# Recognizing a helical surface on a bacterial DUF1841 protein

The site on this bacterial DUF1841 family protein posed a problem of mixed chemistry. Its helices presented leucine, phenylalanine and methionine side chains among glutamates, histidines and arginines, so a partner had to cover nonpolar surface while accommodating polar neighbours. The starting binder was a miniprotein of 88 residues with three helices.

Target sequence: MHYDPFEVPDPKSWLALDEQERLDLTRDYHRRARIRVPNGAEELHALFHTVVETQIALGDATPAQRTAKRLMDEGLDRHEAIHAIGSVLAEHIHDLMTKPHPSGNRNPAYFAALENLTAESWRQSG

Starting binder: RKLLEKVIELIIELLKFAPSGSKSHGGRPRFFREEDEDDVFLWVIGLLIRFVQRQIEETGDKEEKDKLIKALIRLEEIYNELKEEAKQ

A model of the two together, with the target as the first chain:
């Protein structure tokens, strides 16, 4: 199987992979694309790609699939949409790690942030 | 913010001295599927724990290893807190 963030992977095939296989595929893409990242960042970057792609493959279980579609309708390419969703997730993870008491509403808050995400807000934040 | 910026910030906080990209052939499996929960945060924290464990095994510098061990302890605390909340 071959990973390309500009193409929608077959959800059944993607979900049938184990976690390491997904991580290997996303890491291989970043190497083929010659994306330069700091030491160690490549694997973490691939980790977020893996999480977002899996959420999309799960369909309506999360807002990720419809958020990616909406962002693309608003002008982002699919790779940018993956990055936008991943950055919302990464921000929530960072907050979880740096605050003394994690909120019990984390998943609904993350989902709500995805629903509010727009191509414009993504471009302004970056 | 861009995903790359967020990932870099997370790396800086967790891994101030990232190891070179050496292959991992003598260690335990890094990313075995243990997650059977719908909670994305448990899933991601679990992934980070396994990633940091690998970095600890691959790092030769004592100071870097000590920082990674502290990060691992913090991640395990967070993971356990999330697990307890999920039971309620």
């Amino acid at each position: 199987m071959h990973y390309d963030p500009f193409e929608v992977p077959d959800p059944k095939s993607w979900l049938a992979l184990d976690e390491q296989e997904r991580l290997d595929l996303t890491r291989d893409y970043h190497r083929r694309a010659r994306i330069r990242v700091p030491n160690g960042a490549e694997e973490l970057h691939a980790l977020f790609h893996t999480v977002v792609e899996t959420q999309i493959a799960l369909g309506d279980a999360t807002p990720a699939q419809r958020t990616a579609k909406r962002l693309m309708d608003e002008g982002l390419d699919r790779h940018e949409a993956i990055h936008a969703i991943g950055s919302v997730l990464a921000e929530h993870i960072h907050d979880l790690m740096t605050k003394p008491h994690p909120s019990g509403n984390r998943n609904p808050a993350y989902f709500a942030a995805l629903e509010n995400l727009t191509a414009e807000s993504w471009r302004q934040s970056g | 913010r861009k995903l790359l910026e967020k990932v870099i910030e997370l790396i800086i906080e967790l891994l101030k001295f990232a190891p070179s990209g050496s292959k991992s052939h003598g260690g335990r499996p890094r990313f075995f599927r243990e997650e059977d929960e719908d909670d994305v945060f448990l899933w991601v924290i679990g992934l980070l724990i396994r990633f940091v464990q690998r970095q600890i095994e691959e790092t030769g510098d004592k100071e870097e290893k000590d920082k990674l061990i502290k990060a691992l302890i913090r991640l395990e605390e967070i993971y356990n807190e999330l697990k307890e909340e999920a039971k309620q």

All structures and binding outcomes here came from computational prediction, and none was measured in an experiment. Each step edited the current lead, the best binder up to that point, and was compared with it.

## The first helix and the central surface

Step 1 made the edit Leu4Phe, and predicted affinity rose. The leucine had touched only the target's Val37. As the binder shifted its pose, the phenylalanine settled against target His45, Phe48, His83, Gly86 and Ser87, a patch previously covered by binder Leu3, which now reached target Trp122. A flat ring plausibly suited this hollow of aromatic and small residues, although the rearrangement may also have contributed. This design became the current lead.

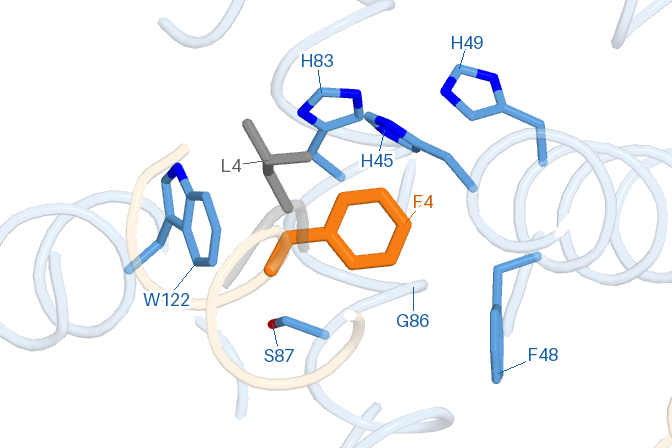
Leu4Phe beside target His45, Phe48 and His83, with the old side chain in gray, the new one in orange and target residues in blue. Here and below, any dashes link polar atoms that lie close in one sampled model; a bond that most other predictions lack is treated as absent in the text.

Step 2, Ile8Val + Phe41Leu + Val44Thr, came out behind in the prediction. Valine at position 8 made only faint contact where isoleucine had rested on target Leu44, His45 and Phe48. Leu41 gave up target Ile93, Leu96 and Tyr110, while Thr44 lost target Phe48 and Leu89. The pose shifted too. Thinner nonpolar packing was a likely cause, but no single edit could be blamed.

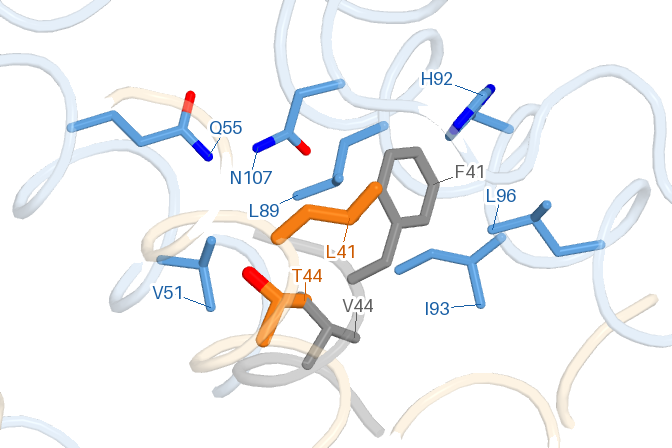
Phe41Leu and Val44Thr near target Val51, His92, Ile93 and Leu96.

With Val7Gln in step 3, predicted affinity was essentially unchanged. Glutamine kept the valine's contacts with target Ala90 and Glu91 and added a hydrogen bond to the backbone of target Ser87. Such a bond replaces one with water, which may explain why it brought no net gain. The current lead kept valine.

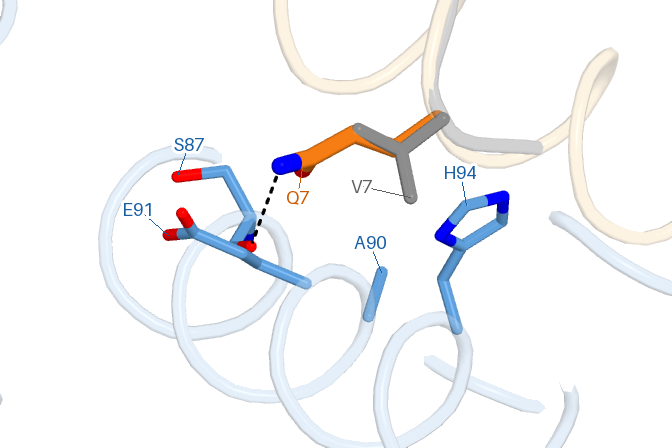
Val7Gln with target Ser87, Ala90 and Glu91.

## The second helix and its borders

Step 4 tried Arg50Lys, which ranked about level with the current lead and was not kept. The arginine in the second helix had hydrogen-bonded to target Gln20, whereas lysine only grazed target Glu19. Binder Val40 also lost its backbone hydrogen bond to target Asn107. Neither bond appeared essential.

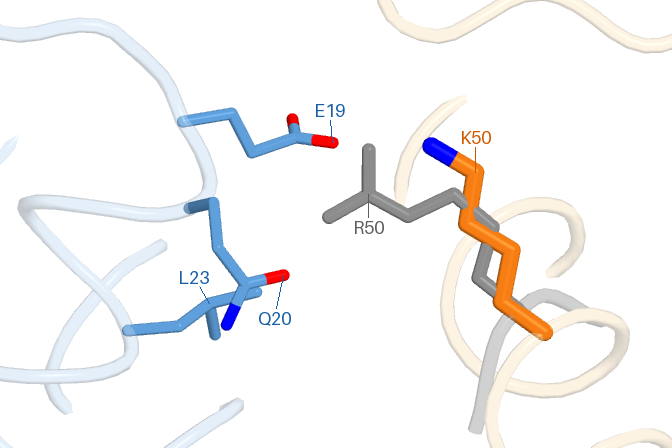
Arg50Lys near target Glu19 and Gln20.

Glu5Asp + Val40Pro, step 5, underperformed in silico. Asp5 brushed target His45, where glutamate had made no lasting contact. At the start of the second helix, Val40 had lain against target Leu89 and Tyr110 and bonded through its backbone to Asn107. Proline, which has no amide hydrogen and restricts the backbone, lost these contacts and met target Thr62 and Phe111. That displacement was the more conspicuous change, though the paired edits left the cause open.

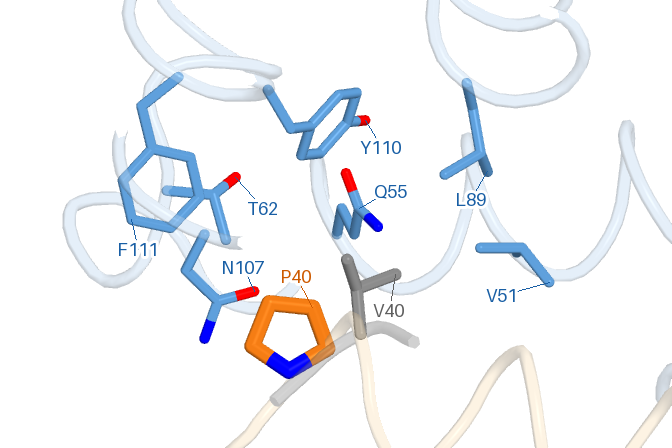
Val40Pro among target Thr62, Leu89, Asn107, Tyr110 and Phe111.

Step 6 combined Ile8Val + Asp36Pro + Glu58Lys and left the predicted ranking about where it was. Val8 held target Leu44 and Phe48 but lost His45. Pro36, in the loop before the second helix, lightly touched target Arg22 and Thr54, and Lys58 formed a salt bridge with target Glu43. Neither position had made steady contact before. Gains and losses may have cancelled, and none of the edits was carried forward.

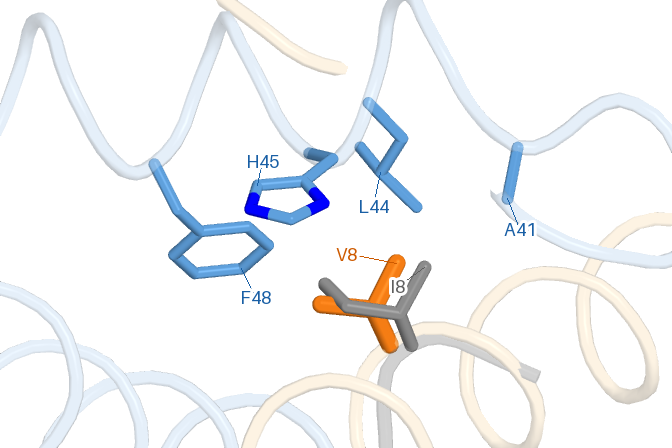
Ile8Val against target Leu44, His45 and Phe48.

In step 7, Leu47Asp was predicted to bind worse. The binder's leucine had packed against the target's Glu19 and the target's own Leu47. Aspartate still touched that leucine but placed a negative charge close to Glu19. Repulsion, together with the cost of drawing a carboxylate out of water, was the probable explanation.

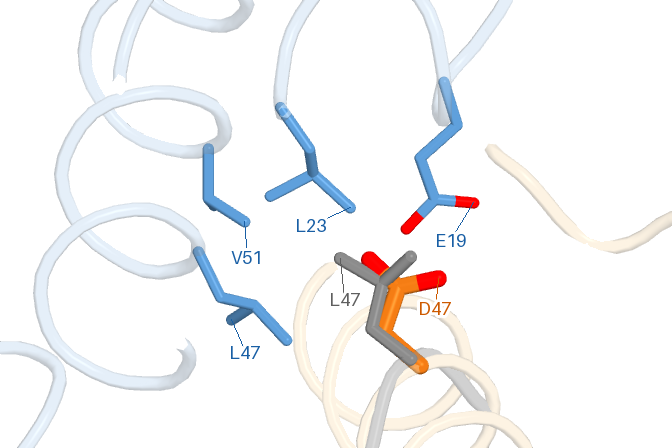
Leu47Asp on the binder, facing target Glu19 and Leu47.

## The amino-terminal helix

Step 8 tested Glu5Asp alone, with no appreciable change in predicted affinity. The shorter acid formed a hydrogen bond to target His45 that glutamate had lacked, but the edit was not adopted. Its neutrality pointed to the proline as the liability in step 5.

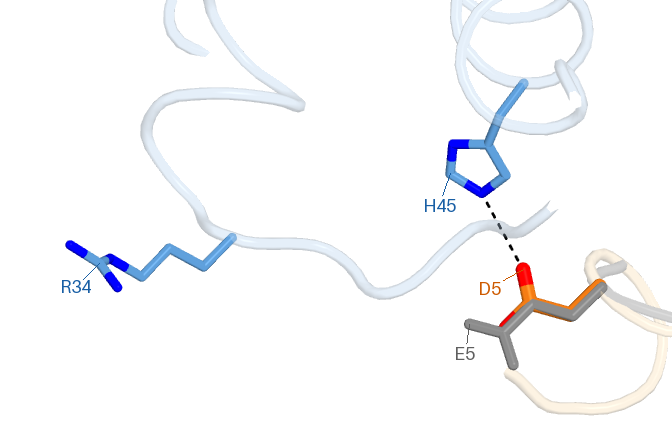
Glu5Asp near target Arg34 and His45.

Step 9, Leu3Lys + Lys6Arg, came out ahead in the prediction. Leu3 had rested on target Ser87 and Trp122. Lysine kept the tryptophan contact, reached target Ser125 and made a salt bridge with target Glu91. Arg6 hydrogen-bonded to the backbone of Ser125, where Lys6 had found no steady partner. Long, positive side chains seemed to suit this acidic and polar edge, though their separate contributions were unknown. Both edits entered the current lead.

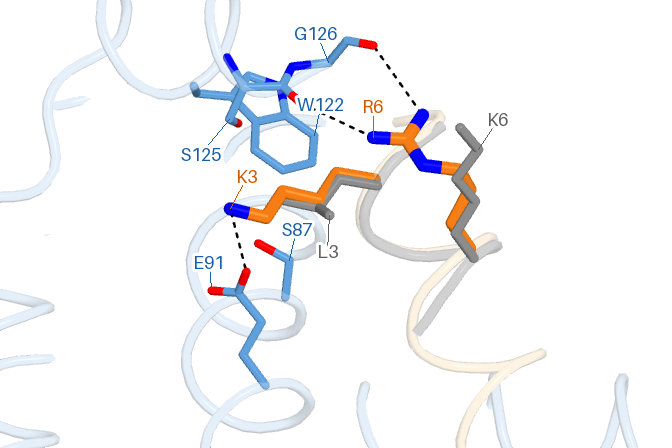
Leu3Lys and Lys6Arg with target Glu91, Trp122 and Ser125.

When step 10 applied Ile8Val by itself, predicted affinity fell. Isoleucine had sat firmly on target Leu44 and Phe48, while valine, one carbon smaller, only skimmed them and their neighbours. Binder Val44 lost its hold on Phe48 as well. The extra carbon probably helped fill the interface, and in step 6 the companion edits or the different lead may have masked its removal.

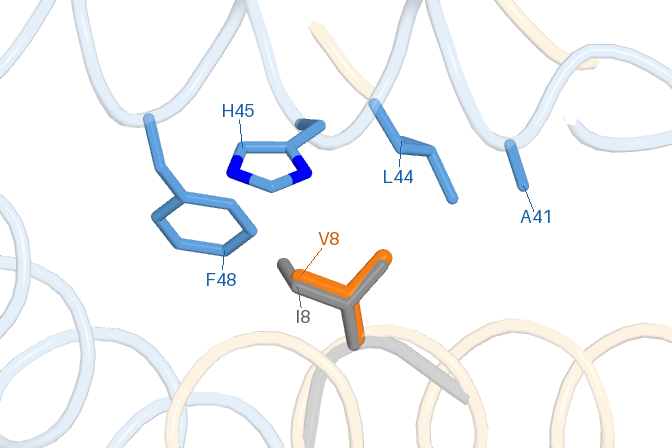
Ile8Val opposite target Ala41, Leu44 and Phe48.

## The face of the second helix

Val40Pro + Val44Thr ranked worse in step 11. Position 40 left target Leu89 and Tyr110 for Leu58 and Thr62. Thr44 stayed on target Val51 but exchanged Phe48 and Ile93 for Leu89, and binder Asp39 lost its hydrogen bond to target Asn107. The start of the helix appeared to have been reseated less favorably.

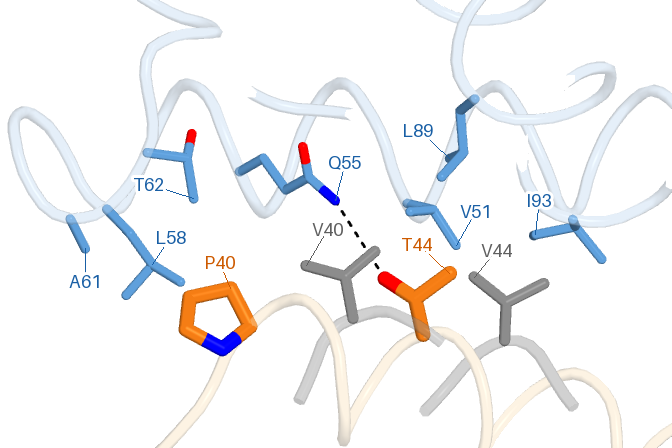
Val40Pro and Val44Thr near target Val51, Leu58, Thr62 and Leu89.

Step 12 isolated Val44Thr, which performed much like the current lead in silico and was set aside. Threonine, nearly the same shape as valine, retained target Phe48 and Ile93 while losing Val51. Its hydroxyl was evidently tolerated, which again cast suspicion on the proline in the preceding step.

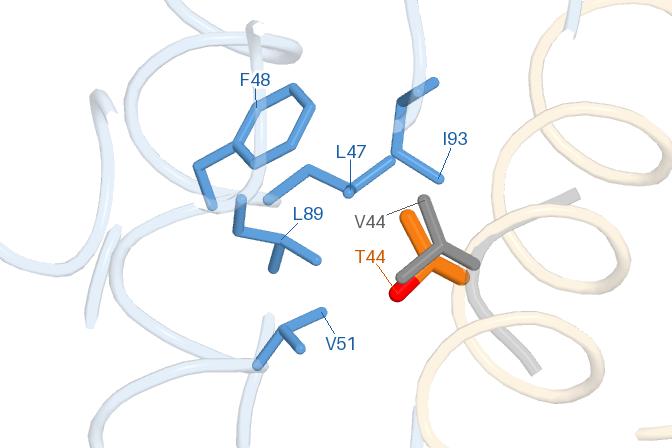
Val44Thr among target Phe48, Val51 and Ile93.

Step 13 introduced Leu47Tyr + Leu48Ser + Arg50Leu, and the design was predicted to bind far worse. Before the edits, binder Leu47 had touched target Glu19 and Leu47, binder Leu48 had touched target Leu44, and binder Arg50 had lain lightly against target Gln20. Afterwards the binder could not be placed reliably, so there were no new contacts to interpret. Enlarging one leucine while making its neighbour small and polar may have spoiled the helix's fit.

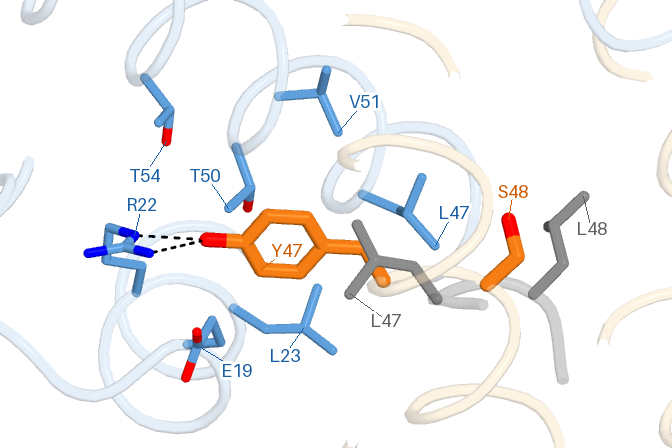
Leu47Tyr and Leu48Ser with target Glu19, Leu47 and Val51.

Phe41Leu + Trp43Tyr, step 14, fell behind in the prediction. As in step 2, Leu41 failed to reach target Ile93, Leu96 and Tyr110, and this time binder Ile45 and Leu82 also lost Leu96. Tyr43 remained on target Val51 and Thr54 but lacked the tryptophan's hydrogen bond to Glu19. The recurring loss of packing suggested that position 41 needed its broad ring, although that edit was never tested alone.

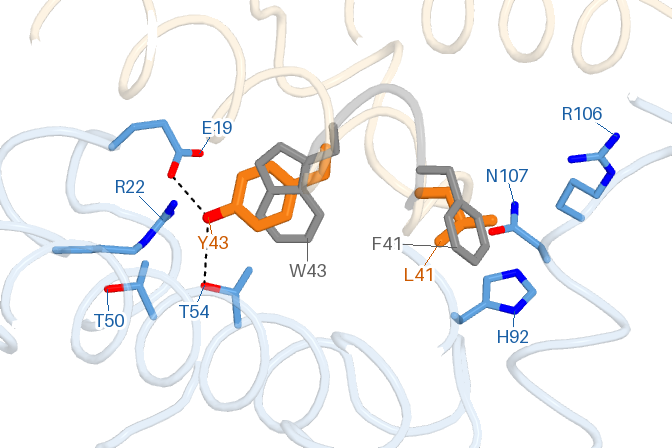
Phe41Leu and Trp43Tyr near target Glu19, Thr54, His92 and Asn107.

In step 15, Val40Pro on its own lowered predicted affinity. Proline touched target Asn107 and Tyr110 but lost Leu89, and farther away binder Ile11 lost target Met97. Proline had landed differently in each of its appearances and ranked worse every time. A backbone constraint that disturbed the seating of the helix fitted this pattern better than the loss of any one bond.

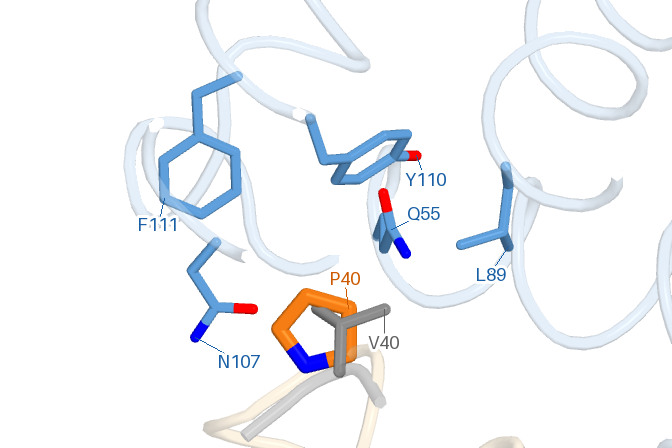
Val40Pro beside target Leu89, Asn107 and Tyr110.

## The third helix and the outer contacts

Step 16 made the edit Leu82Phe, and predicted affinity dropped steeply. The leucine in the third helix had rested on target Leu96. Phenylalanine kept that contact and added target Pro102 and Arg106, but binder Ile11, Leu14 and Ile45 lost target Met97, His94 and Leu96, respectively. The larger ring may have wedged the binder away from its main packing surface.

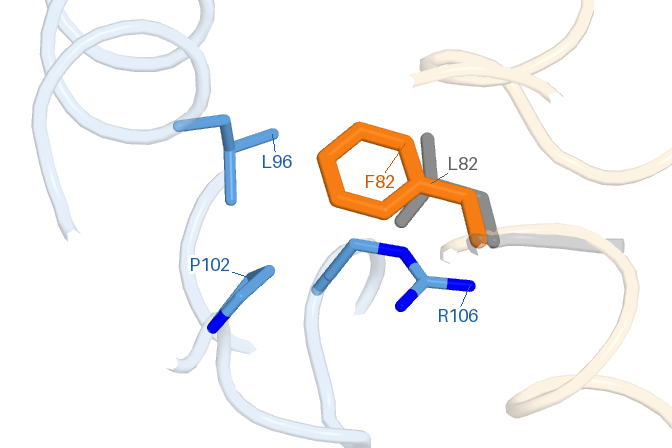
Leu82Phe with target Leu96, Pro102 and Arg106.

Step 17, Phe4Leu + Val40Ile + Glu85Asp, ranked worse in the prediction. Leu4 touched the same target residues as the phenylalanine. Ile40 traded target Leu89 for Asn107 and Phe111. Asp85 bonded to the backbone of target Gly104 and formed a salt bridge with Arg106, where glutamate had only grazed the target's loop. These contacts did not readily explain the decline, though leucine may have filled its hollow less fully.

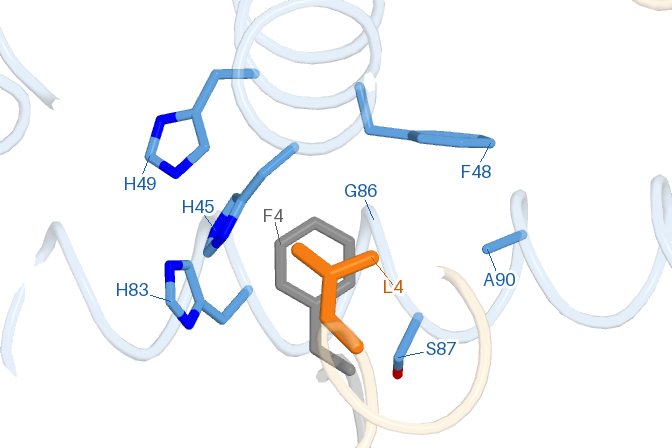
Phe4Leu against target His45, Phe48, His83 and Ser87.

Ile11Met + Leu75His + Glu85Asn underperformed by a wide margin in silico in step 18. Ile11 had spanned target Leu44, Phe48, Ala90, His94 and Met97, whereas methionine touched only Ile93 and His94. His75 pressed on target Met97, which leucine had merely brushed, and Asn85 had no steady partner. Losing the branched side chain at the centre was a plausible cause, but the other edits could not be excluded.

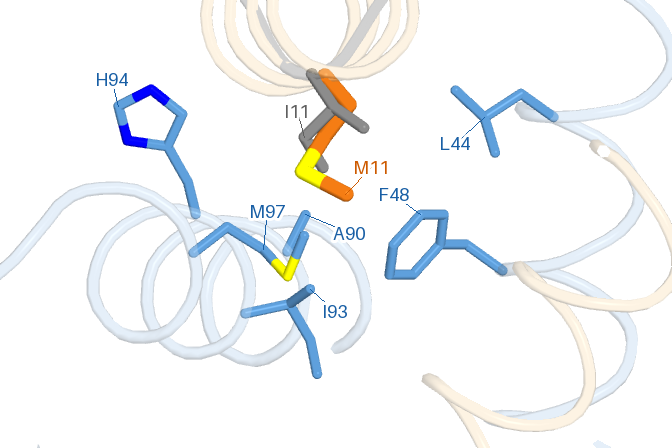
Ile11Met among target Leu44, Phe48, Ile93, His94 and Met97.

Step 19 combined Glu5Asp + Asp36Ile + Trp43Tyr and was predicted to bind better. Asp5 hydrogen-bonded to target His45, which glutamate had only grazed. Ile36 packed against target Arg22 and Thr54, where aspartate had made no steady contact. Tyr43 preserved the tryptophan's contacts, this time including the hydrogen bond to target Glu19. Since Glu5Asp had been neutral on an earlier lead, the new loop packing was an attractive but unproven explanation. All three edits were kept.

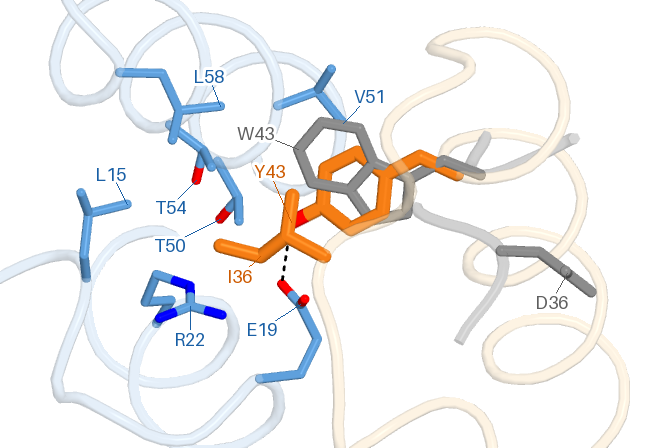
Asp36Ile and Trp43Tyr near target Glu19, Arg22, Val51 and Thr54.

## The interface as a whole

The design from step 19 was the best overall. It carried Leu3Lys + Leu4Phe + Glu5Asp + Lys6Arg + Asp36Ile + Trp43Tyr and ranked far better than the starting binder, with a confidently predicted interface.

Final binder: RKKFDRVIELIIELLKFAPSGSKSHGGRPRFFREEIEDDVFLYVIGLLIRFVQRQIEETGDKEEKDKLIKALIRLEEIYNELKEEAKQ

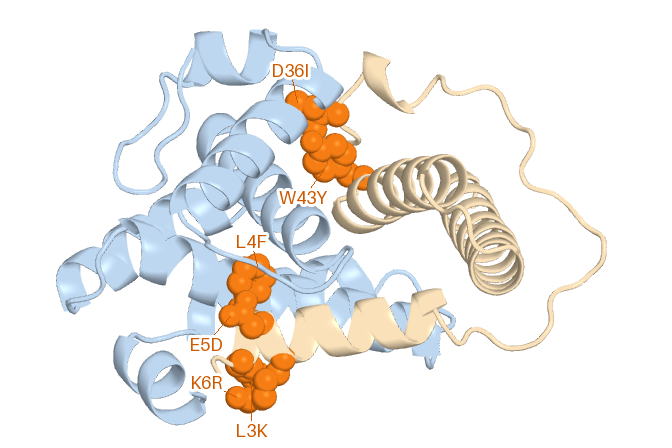
The final complex, with the target in pale blue, the binder in pale orange and side chains that differ from the start as orange spheres.

The predictions favored a closely fitted nonpolar centre. On the binder's first helix, this meant an aromatic ring at position 4 beside target His45, Phe48 and His83, and isoleucine at position 8 over target Leu44 and Phe48. The evidence for binder Ile11 and Phe41, which together covered the target's surface from Ala90 to Met97, came only from combined edits but pointed toward keeping both. Valine at binder position 40 and leucine at 47 and 82 completed the favored packing.

At the margins, the predictions favored positive side chains at binder positions 3 and 6, near target Glu91 and Ser125. They also favored a combination that placed isoleucine at 36 and tyrosine at 43 near target Arg22 and Glu19. Binder positions 5, 7, 44 and 50 tolerated the polar replacements tried singly, and an added hydrogen bond alone brought no predicted gain. The changes to avoid were proline at 40, an acid at 47 facing target Glu19, a smaller side chain at 8 and a bulky ring at 82.